# Side-chain swaps in a nanobody directed at a bacterial ASCH domain

The target was a bacterial ASCH domain-containing protein, and the binder a nanobody of 121 residues.

Target sequence: MNQAQIEDYWQSYLTMVAGGNSSSDEQYDAEPFGDNLQLADELGKLVLVGVKTATCSALWEWEAEGSPLPEVGLKTIVLDGKNKPLCIIETTEVKIRAFREVDAQFAYDEGEGDRSLDAWRTAHWEYFSRVLPLIGKEPTSDMPLVCERFRVVYK

Starting nanobody: EVQLVESGGGLVKPGGSLRLSCAASGFTLSDFNMAWFRQAPGKEREFVSAISRRGDTSYVDSVKGRFTISRDNAKNSLYLQMNSLRAEDTAVYYCAATRTVPRFGISDFYWGQGTLVTVSS

Computed backbone of the complex, before any changes:
């Protein structure tokens, strides 16, 4: 069962960083990046090797799910396309920006394609065009994005 | 077992109306974003309309103002009211249930078997 594997992976991390602080109740997320298995494998690899150090999501997704926004310090177990743990990342920055306001450095740090802003805009518009209608929204240039930066803290 | 079962399809004249239903079993409908897709012969399945867990709706441009999506969580059912039907609306209509996970996209996608809508004289 993947849930037990994920928890065992988290416990391995806790053993490494704190000498086995078994009383920790720290919260973590565990998910694959992207909306399909192939993308999850591709993006997960980019995170693992340090090419991808940023990610974004639409604020409307957080609102639709009723989920609290990520905060600096949040730990996330990055899963591959088969839901197996690859690494743990820690969120180091969270900023809200309109889609049109994402700059070339952030696009580069997302690590996808040729890492250009134009490629980022094309790929992310297509992505949000698949996701947002399912929560009753449409992508717009003004749509607010939750832009995160992160670092790998465990492999 | 999770099942989505569509009904209400049939033959209708241009300008007519149909109401599609989708009954869910094996899960609680209110936990999911719900959608209708359609697939015309020889074409790829396309998005038609969705309604989120919170009741926000979306429609592909070609059906805006003509189709209305709704859900009845007490009856564990999803509906699509189709008015002013056109020949181009001829397709198999599929009910779908899904969740989104912020940062990570769509986590699950469950499909019904489809119901045929034919708009013809």
């Amino acid at each position: 069962m993947n849930q037990a594997q994920i928890e065992d992976y988290w416990q391995s991390y806790l053993t490494m960083v704190a000498g086995g602080n078994s009383s920790s109740d720290e919260q973590y997320d565990a998910e694959p990046f992207g909306d399909n298995l192939q993308l999850a494998d591709e993006l997960g690899k980019l995170v693992l090797v340090g090419v991808k150090t940023a990610t974004c999501s639409a604020l409307w997704e957080w609102e639709a799910e009723g989920s609290p926004l990520p905060e600096v310090g949040l730990k996330t177990i990055v899963l591959d396309g088969k839901n197996k743990p690859l690494c743990i990342i820690e969120t180091t920055e969270v900023k809200i920006r309109a889609f049109r306001e994402v700059d070339a450095q952030f696009a580069y740090d997302e690590g996808e394609g040729d890492r250009s802003l134009d490629a980022w805009r094309t790929a992310h518009w297509e992505y949000f065009s698949r996701v947002l209608p399912l929560i009753g929204k449409e992508p717009t240039s003004d749509m607010p994005l939750v832009c995160e930066r992160f670092r790998v803290v465990y492999k | 077992e999770v099942q989505l079962v569509e009904s209400g399809g049939g033959l209708v004249k241009p300008g007519g109306s149909l109401r599609l239903s989708c009954a869910a079993s094996g899960f609680t409908l209110s936990d999911f974003n719900m959608a209708w897709f359609r697939q015309a012969p020889g074409k790829e399945r396309e998005f038609v309309s969705a309604i989120s867990r919170r009741g926000d709706t979306s429609y592909v441009d070609s059906v805006k103002g003509r189709f209305t999506i709704s859900r009845d969580n007490a009856k564990n059912s999803l509906y699509l009211q189709m008015n002013s039907l056109r020949a181009e609306d001829t397709a198999v209509y599929y009910c779908a249930a899904t969740r989104t996970v912020p940062r990570f996209g769509i986590s699950d996608f469950y499909w019904g078997q489809g119901t045929l809508v034919t708009v013809s004289s």

All structures and outcomes here were computed, and none was checked by experiment. Residues are numbered sequentially along each chain, not by an antibody convention.

The starting design met two kinds of surface. Its framework Phe47, CDR2 Ala50 and Ser52, and CDR3 Thr98, Thr100 and Ile106 gathered around the target's hydrophobic helical stretch of Pro133, Leu134 and Ile135. Its arginines faced acidic groups, Arg53 pairing with target Glu65 and Arg103 with target Asp29 and Glu148. Binder Pro102 and Arg103 also lay against target Trp62.

Each mutant was made from, and compared with, the best design so far, called the incumbent.

## Arg54→Trp and Pro102→Ile

The mutant combining Arg54→Trp and Pro102→Ile looked, in prediction, like a worse binder than the starting design. Arg54 had touched target Ala64 and hydrogen-bonded to the Glu63 backbone, while Pro102 had rested against target Glu61, Trp62 and Glu65. The mutant could not be placed reliably, and neither swap could be blamed alone.

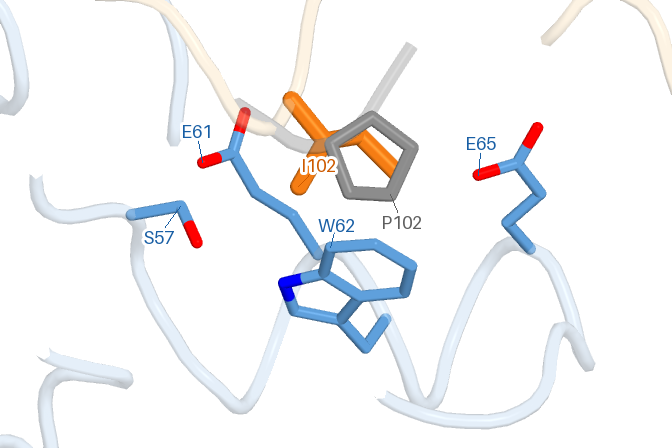
Pro102→Ile is shown with the old side chain gray, the new one orange, and target Ser57, Glu61, Trp62 and Glu65 blue. These views use one predicted model apiece and draw its polar contacts as dashes; the text goes by what most predictions agree on, which may be fewer bonds.

## Val101→Arg and Arg103→Leu

Together, Val101→Arg and Arg103→Leu rendered the modelled binder far less sticky. Val101 had touched target Glu31, and Arg103 had supplemented its salt bridges with a hydrogen bond to target Thr76. Leucine can supply neither polar interaction, a plausible cause, but the swaps were not separated and the new pose was uncertain.

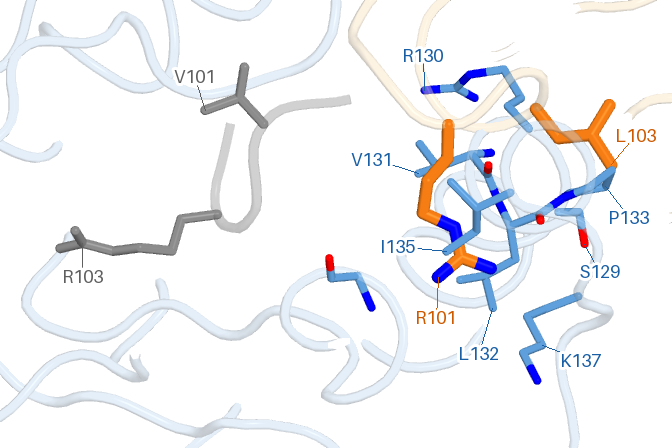
Val101→Arg and Arg103→Leu are shown with the mutant laid onto the earlier pose, with target residues including Glu61, Arg130, Val131 and Ile135.

## Thr100→Leu

Thr100→Leu was predicted to help binding greatly, and this mutant became the incumbent. Threonine had hydrogen-bonded to target Glu65 and touched Ile135. Leucine spanned target Glu61, Glu65, Val131 and Ile135, with a hydrogen bond to Glu65 through its own backbone. Filling the space between these helical segments probably outweighed the loss of contacts from binder Thr98 to target Leu134 and from binder Pro102 to Glu65.

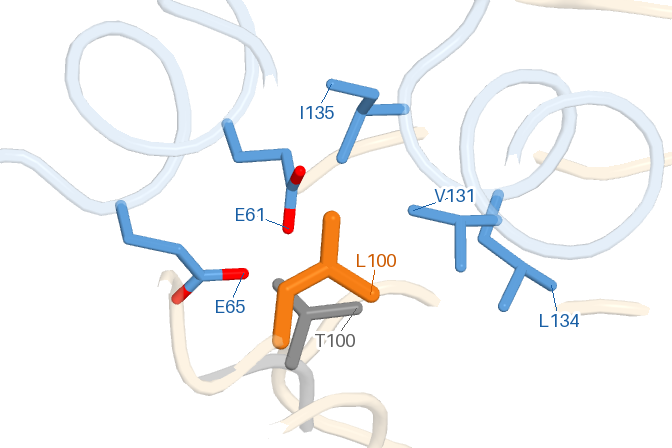
Thr100→Leu is shown among target Glu61, Glu65, Val131, Leu134 and Ile135.

## Val101→Tyr

With Val101→Tyr in place, the target was predicted to be engaged about as well as by the incumbent. Valine's contact with target Glu31 disappeared, and tyrosine found no lasting partner, which suggests that this contact mattered little. The swap was not kept.

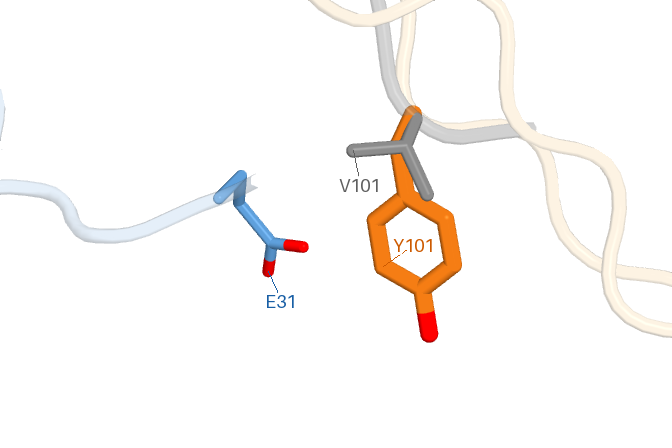
Val101→Tyr is shown with target Glu31.

## Thr57→Leu

The computed binding of the Thr57→Leu mutant was judged equivalent to that of the incumbent, which stayed. Both side chains merely grazed target Gly136, so added hydrophobic bulk at this CDR2 position apparently had little to cover.

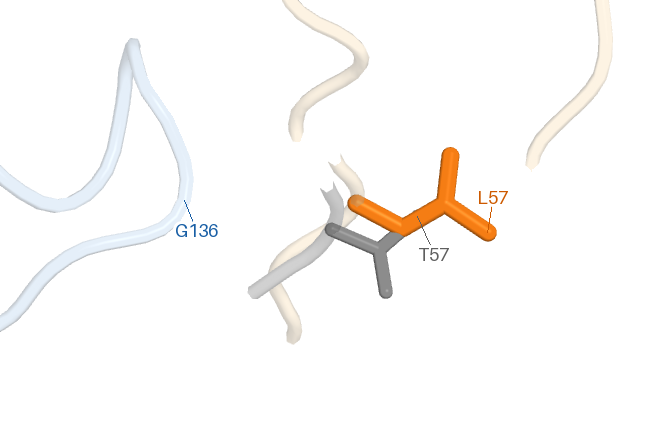
Thr57→Leu is shown with target Gly136.

## Leu100→Asn

The binder bearing Leu100→Asn was expected to stick far worse than the incumbent. Asparagine hydrogen-bonded to target Glu61 and still touched Ile135, but gave up Val131 and Glu65. Binder Asn33 and Arg99 also lost their polar links to Glu65. As with threonine, a polar side chain seemed a poor substitute for leucine's broad nonpolar fit.

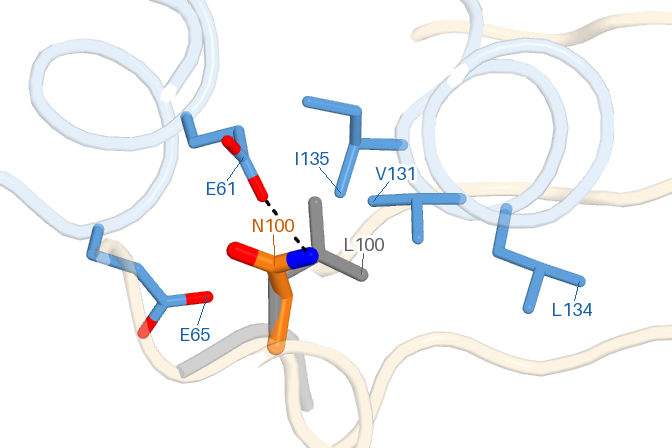
Leu100→Asn is shown among target Glu61, Glu65, Val131, Leu134 and Ile135.

## Pro102→Ser

The Pro102→Ser mutant looked like a far worse binder than the incumbent in the calculation. Proline had lain against target Glu61 and Trp62, and no dependable pose emerged for serine. Proline both restricts the backbone and offers a nonpolar ring to aromatic neighbours, and either property may have been missed.

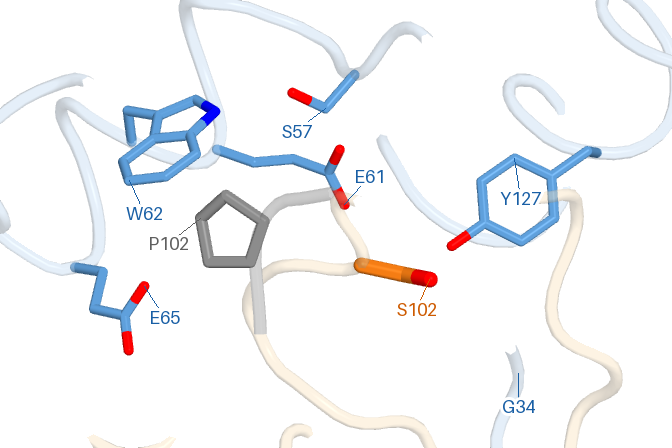
Pro102→Ser is shown with target residues including Glu61, Trp62, Glu65 and Tyr127.

## Arg54→Trp and Pro102→Ser

Pairing Arg54→Trp with Pro102→Ser left the modelled binder far less sticky than the incumbent. The structure was too uncertain to show what became of Arg54's contact with target Ala64 or the proline's with Glu61 and Trp62. Serine alone had already been very costly, so little could be inferred about tryptophan.

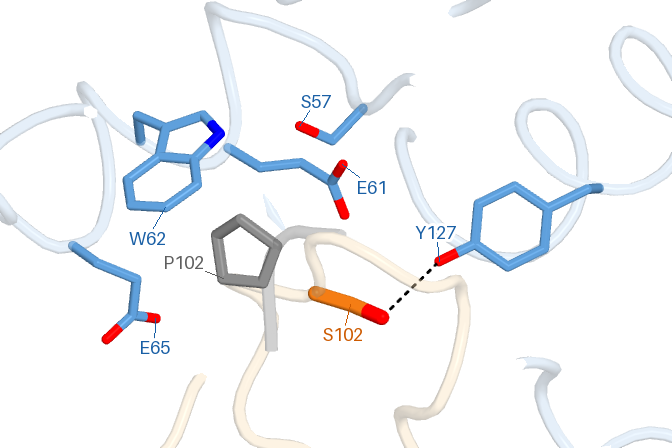
Pro102→Ser in the double mutant is shown with target Ser57, Glu61, Trp62, Glu65 and Tyr127.

## Ala50→Leu and Ile106→Lys

The combination of Ala50→Leu and Ile106→Lys seemed to hurt predicted binding. Position 50 shifted from target Leu134 to Ile135. Position 106 left target Val131 and Leu134 to touch Pro32 and form a salt bridge with Glu31. Binder Phe47 lost its contact with target Pro133, and binder Ser58 its hydrogen bond there. The new charge pair apparently did not repay a disturbed grip on the helix, though neither swap was tested alone.

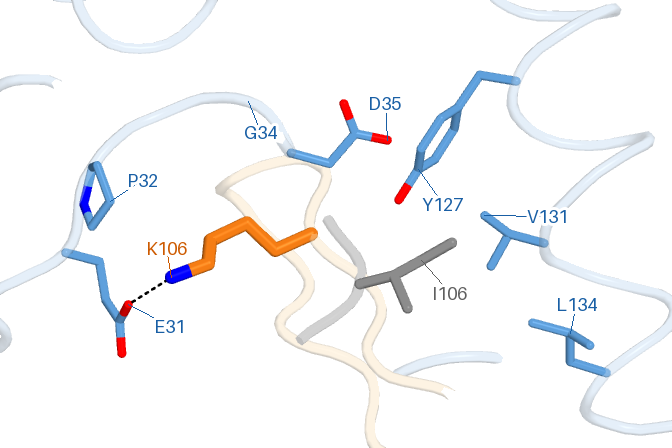
Ile106→Lys is shown with target residues including Glu31, Pro32, Val131 and Leu134.

## Pro102→Ile

With Pro102→Ile alone, computed engagement of the target was far worse than the incumbent's. Isoleucine still touched target Glu61 and Trp62 and even reached Glu65. However, binder Arg99 and Leu100 lost their polar bonds to Glu65, and binder Ile106 left target Val131. Since neither serine nor isoleucine could replace it, proline probably served to shape the loop for its neighbours.

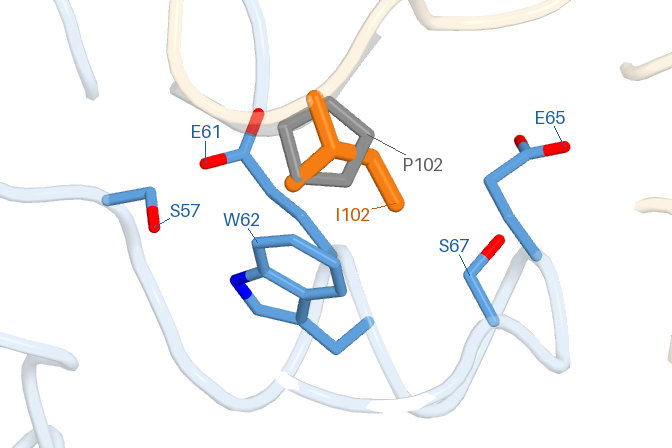
Pro102→Ile is shown with target Ser57, Glu61, Trp62, Glu65 and Ser67.

## Arg103→Tyr

Set against the incumbent, the Arg103→Tyr mutant was judged worse in predicted binding. Tyrosine lay against target Trp62, Pro70 and Glu148 and hydrogen-bonded to the last. Gone were arginine's salt bridges to target Asp29 and Glu148 and its hydrogen bond to Thr76. A neutral ring could occupy this acidic site, but a positive charge appeared to suit it better.

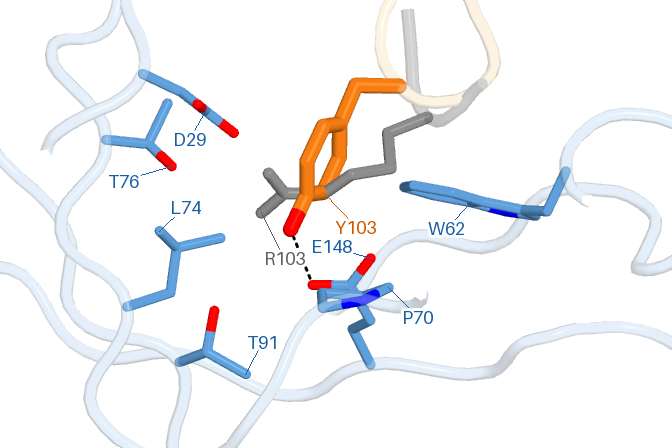
Arg103→Tyr is shown with target residues including Asp29, Trp62, Pro70, Thr76 and Glu148.

## Ser52→Phe

The binder bearing Ser52→Phe was predicted to stick less well than the incumbent. Phenylalanine kept serine's contact with target Ile135 and added Ala64. Meanwhile binder Phe47 and Ala50 came off target Pro133 and Leu134, and binder Ser58 lost its hydrogen bond to the Pro133 backbone. The large ring may have wedged its neighbours out of position.

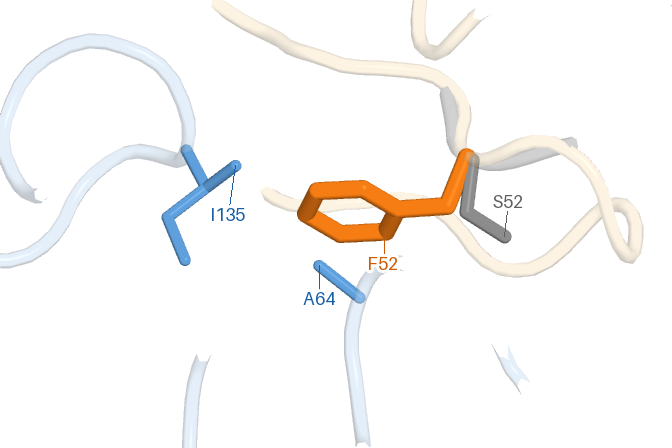
Ser52→Phe is shown with target Ala64 and Ile135, the old binder laid onto the new pose.

## Arg54→Leu

The Arg54→Leu mutant looked like a better binder in the calculation and became the incumbent, retaining Leu100. Leucine touched target Ala64 just as arginine had. The gains lay elsewhere: framework Phe37 and Phe47 met target Leu134, and binder Arg53 hydrogen-bonded to the Ala64 backbone. A shorter, nonpolar side chain beside that alanine may have let the nanobody settle more closely.

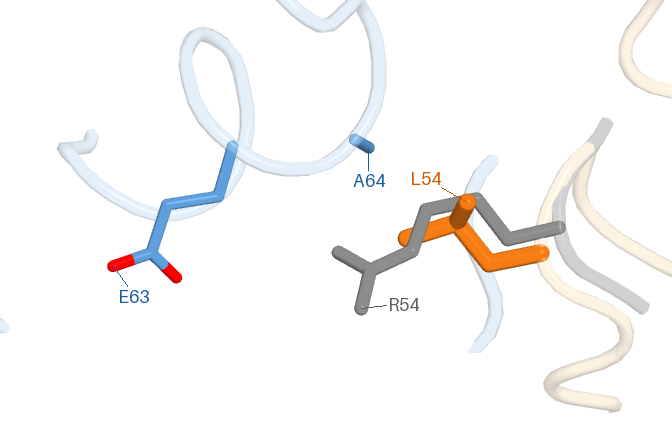
Arg54→Leu is shown with target Glu63 and Ala64.

## Phe104→Ser and Ser107→Val

Made together, Phe104→Ser and Ser107→Val rendered the modelled binder stickier, and both were carried forward. Phenylalanine had covered target Glu31, Pro32, Phe33 and Thr76. Serine instead hydrogen-bonded to the Pro32 backbone and paired its own backbone with that of target Gly34. Valine reached target Leu134 from a position that had lacked a steady partner.

Binder Arg103 also gained a salt bridge to target Glu31, while binder Arg53 lost one to Glu65. A closer fit to the target loop or fuller burial of Leu134 could explain the gain, but the credit could not be divided.

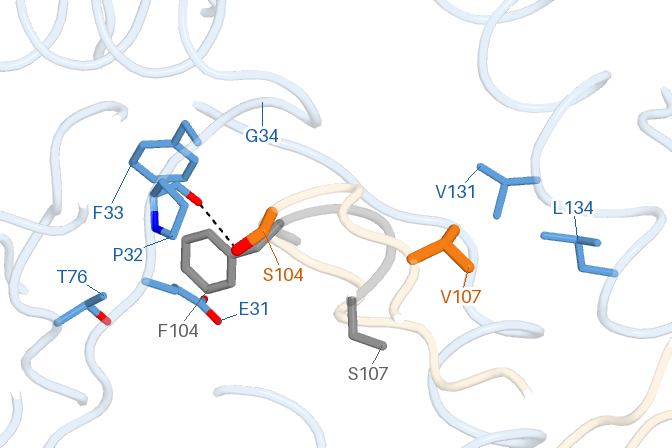
Phe104→Ser and Ser107→Val are shown with target residues including Glu31, Pro32, Gly34 and Leu134.

## Thr28→Ser

Thr28→Ser seemed not to matter for predicted binding and was not retained. Neither residue at this CDR1 position made a stable contact with the target, so the missing methyl group presumably cost the interface nothing.

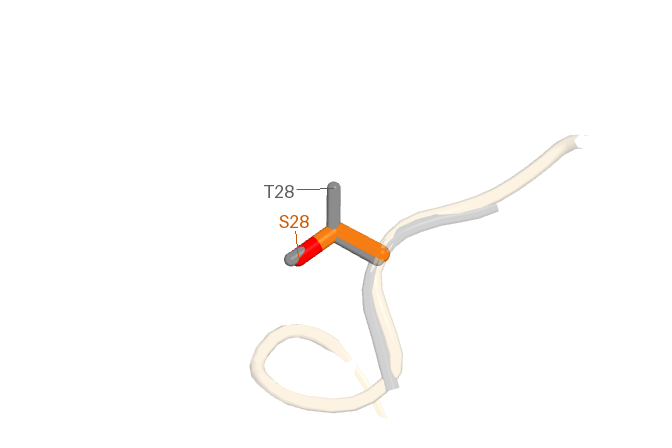
Thr28→Ser is shown with no target residue near enough to draw.

## Ser58→His

With Ser58→His in place, the modelled target was engaged about as well as by the incumbent, which kept its serine. Histidine preserved contact with target Pro133 and Gly136 and reached Glu138, but lacked the hydrogen bond to the Pro133 backbone. Either the added contact compensated or that bond contributed little by itself.

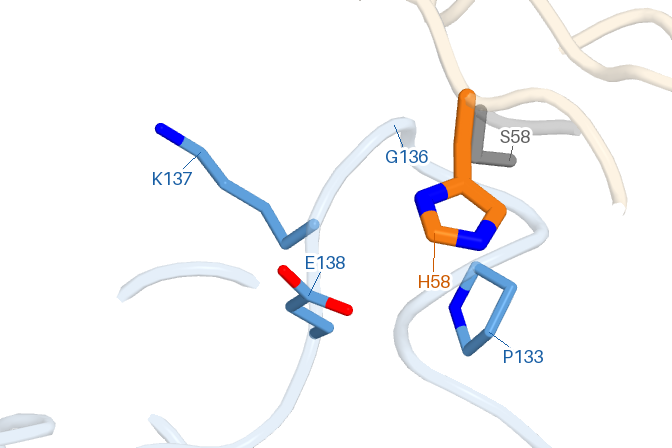
Ser58→His is shown with target Pro133, Gly136, Lys137 and Glu138.

## Ile106→Val

The Ile106→Val mutant was judged equivalent to the incumbent in computed binding and was set aside. Ile106 by now rested on target Pro32 and Asp35, which the shorter valine only brushed. Binder Asn33 also left target Ile135, and binder Ser104 lost its hydrogen bond to Pro32. These interactions appeared to carry little weight.

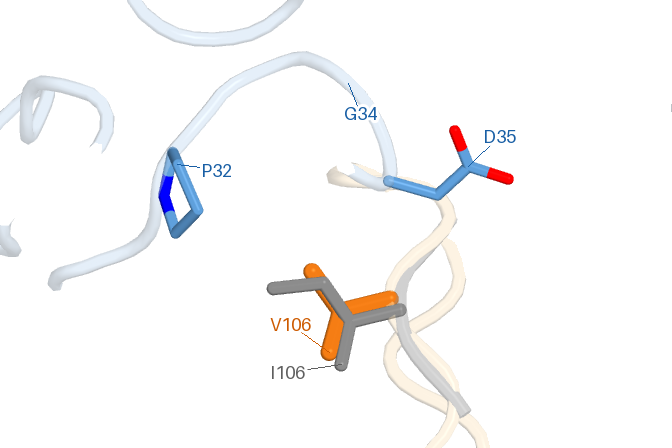
Ile106→Val is shown with target Pro32, Gly34 and Asp35.

## Val101→His

The binder bearing Val101→His was predicted to stick better than the incumbent and replaced it. Valine had only skimmed target Glu31, histidine held no consistent contact, and binder Ser104 lost its hydrogen bond to the backbone of target Pro32. The contacts did not explain the improvement.

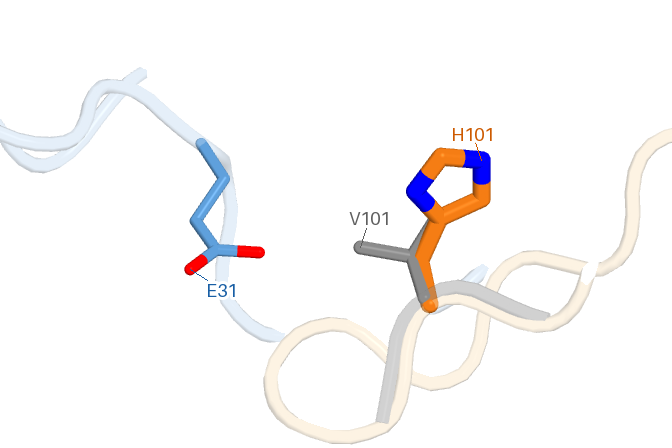
Val101→His is shown with target Glu31.

## The resulting design and the target's preferences

The best design overall carried Arg54→Leu, Thr100→Leu, Val101→His, Phe104→Ser and Ser107→Val. Its predicted binding was far better than the starting design's, and its interface was modelled with confidence.

Final nanobody: EVQLVESGGGLVKPGGSLRLSCAASGFTLSDFNMAWFRQAPGKEREFVSAISRLGDTSYVDSVKGRFTISRDNAKNSLYLQMNSLRAEDTAVYYCAATRLHPRSGIVDFYWGQGTLVTVSS

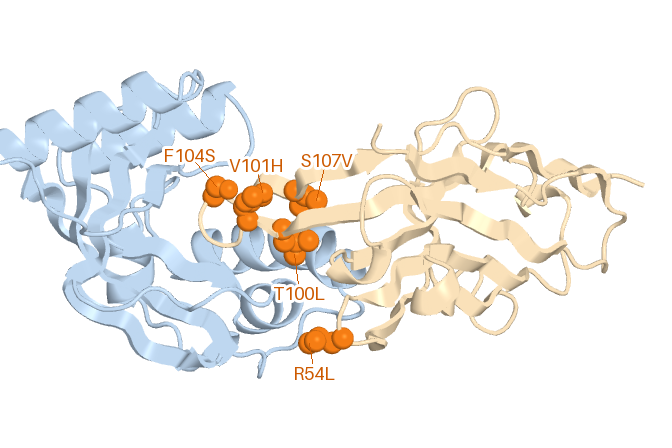
The whole final complex is shown with the target pale blue, the binder pale orange, and the side chains that differ from the start as orange spheres.

The predictions favored a CDR3 built around three residues: a hydrophobic leucine at 100 between the target's helical segments, a proline at 102 against target Trp62, and a positively charged arginine at 103 among target Asp29, Glu31 and Glu148. Around target Pro133, Leu134 and Ile135 they favored a largely nonpolar cradle of binder Phe37, Phe47 and Val107, with small residues at 50 and 52. Leucine was preferred to arginine at binder position 54, beside target Ala64. Binder Ser104 and Val107 were supported only as a pair, and His101 without a structural explanation, while positions 28, 57 and 58 tolerated the swaps tried.

The changes to avoid, by the same predictions, were a small polar residue at 100, replacement of the proline at 102, loss of the charge at 103, an aromatic ring at 52, and leucine at 50 combined with lysine at 106. Several of these made new contacts while their neighbours lost old ones, so a swap against this target was best judged by its effect on the whole interface.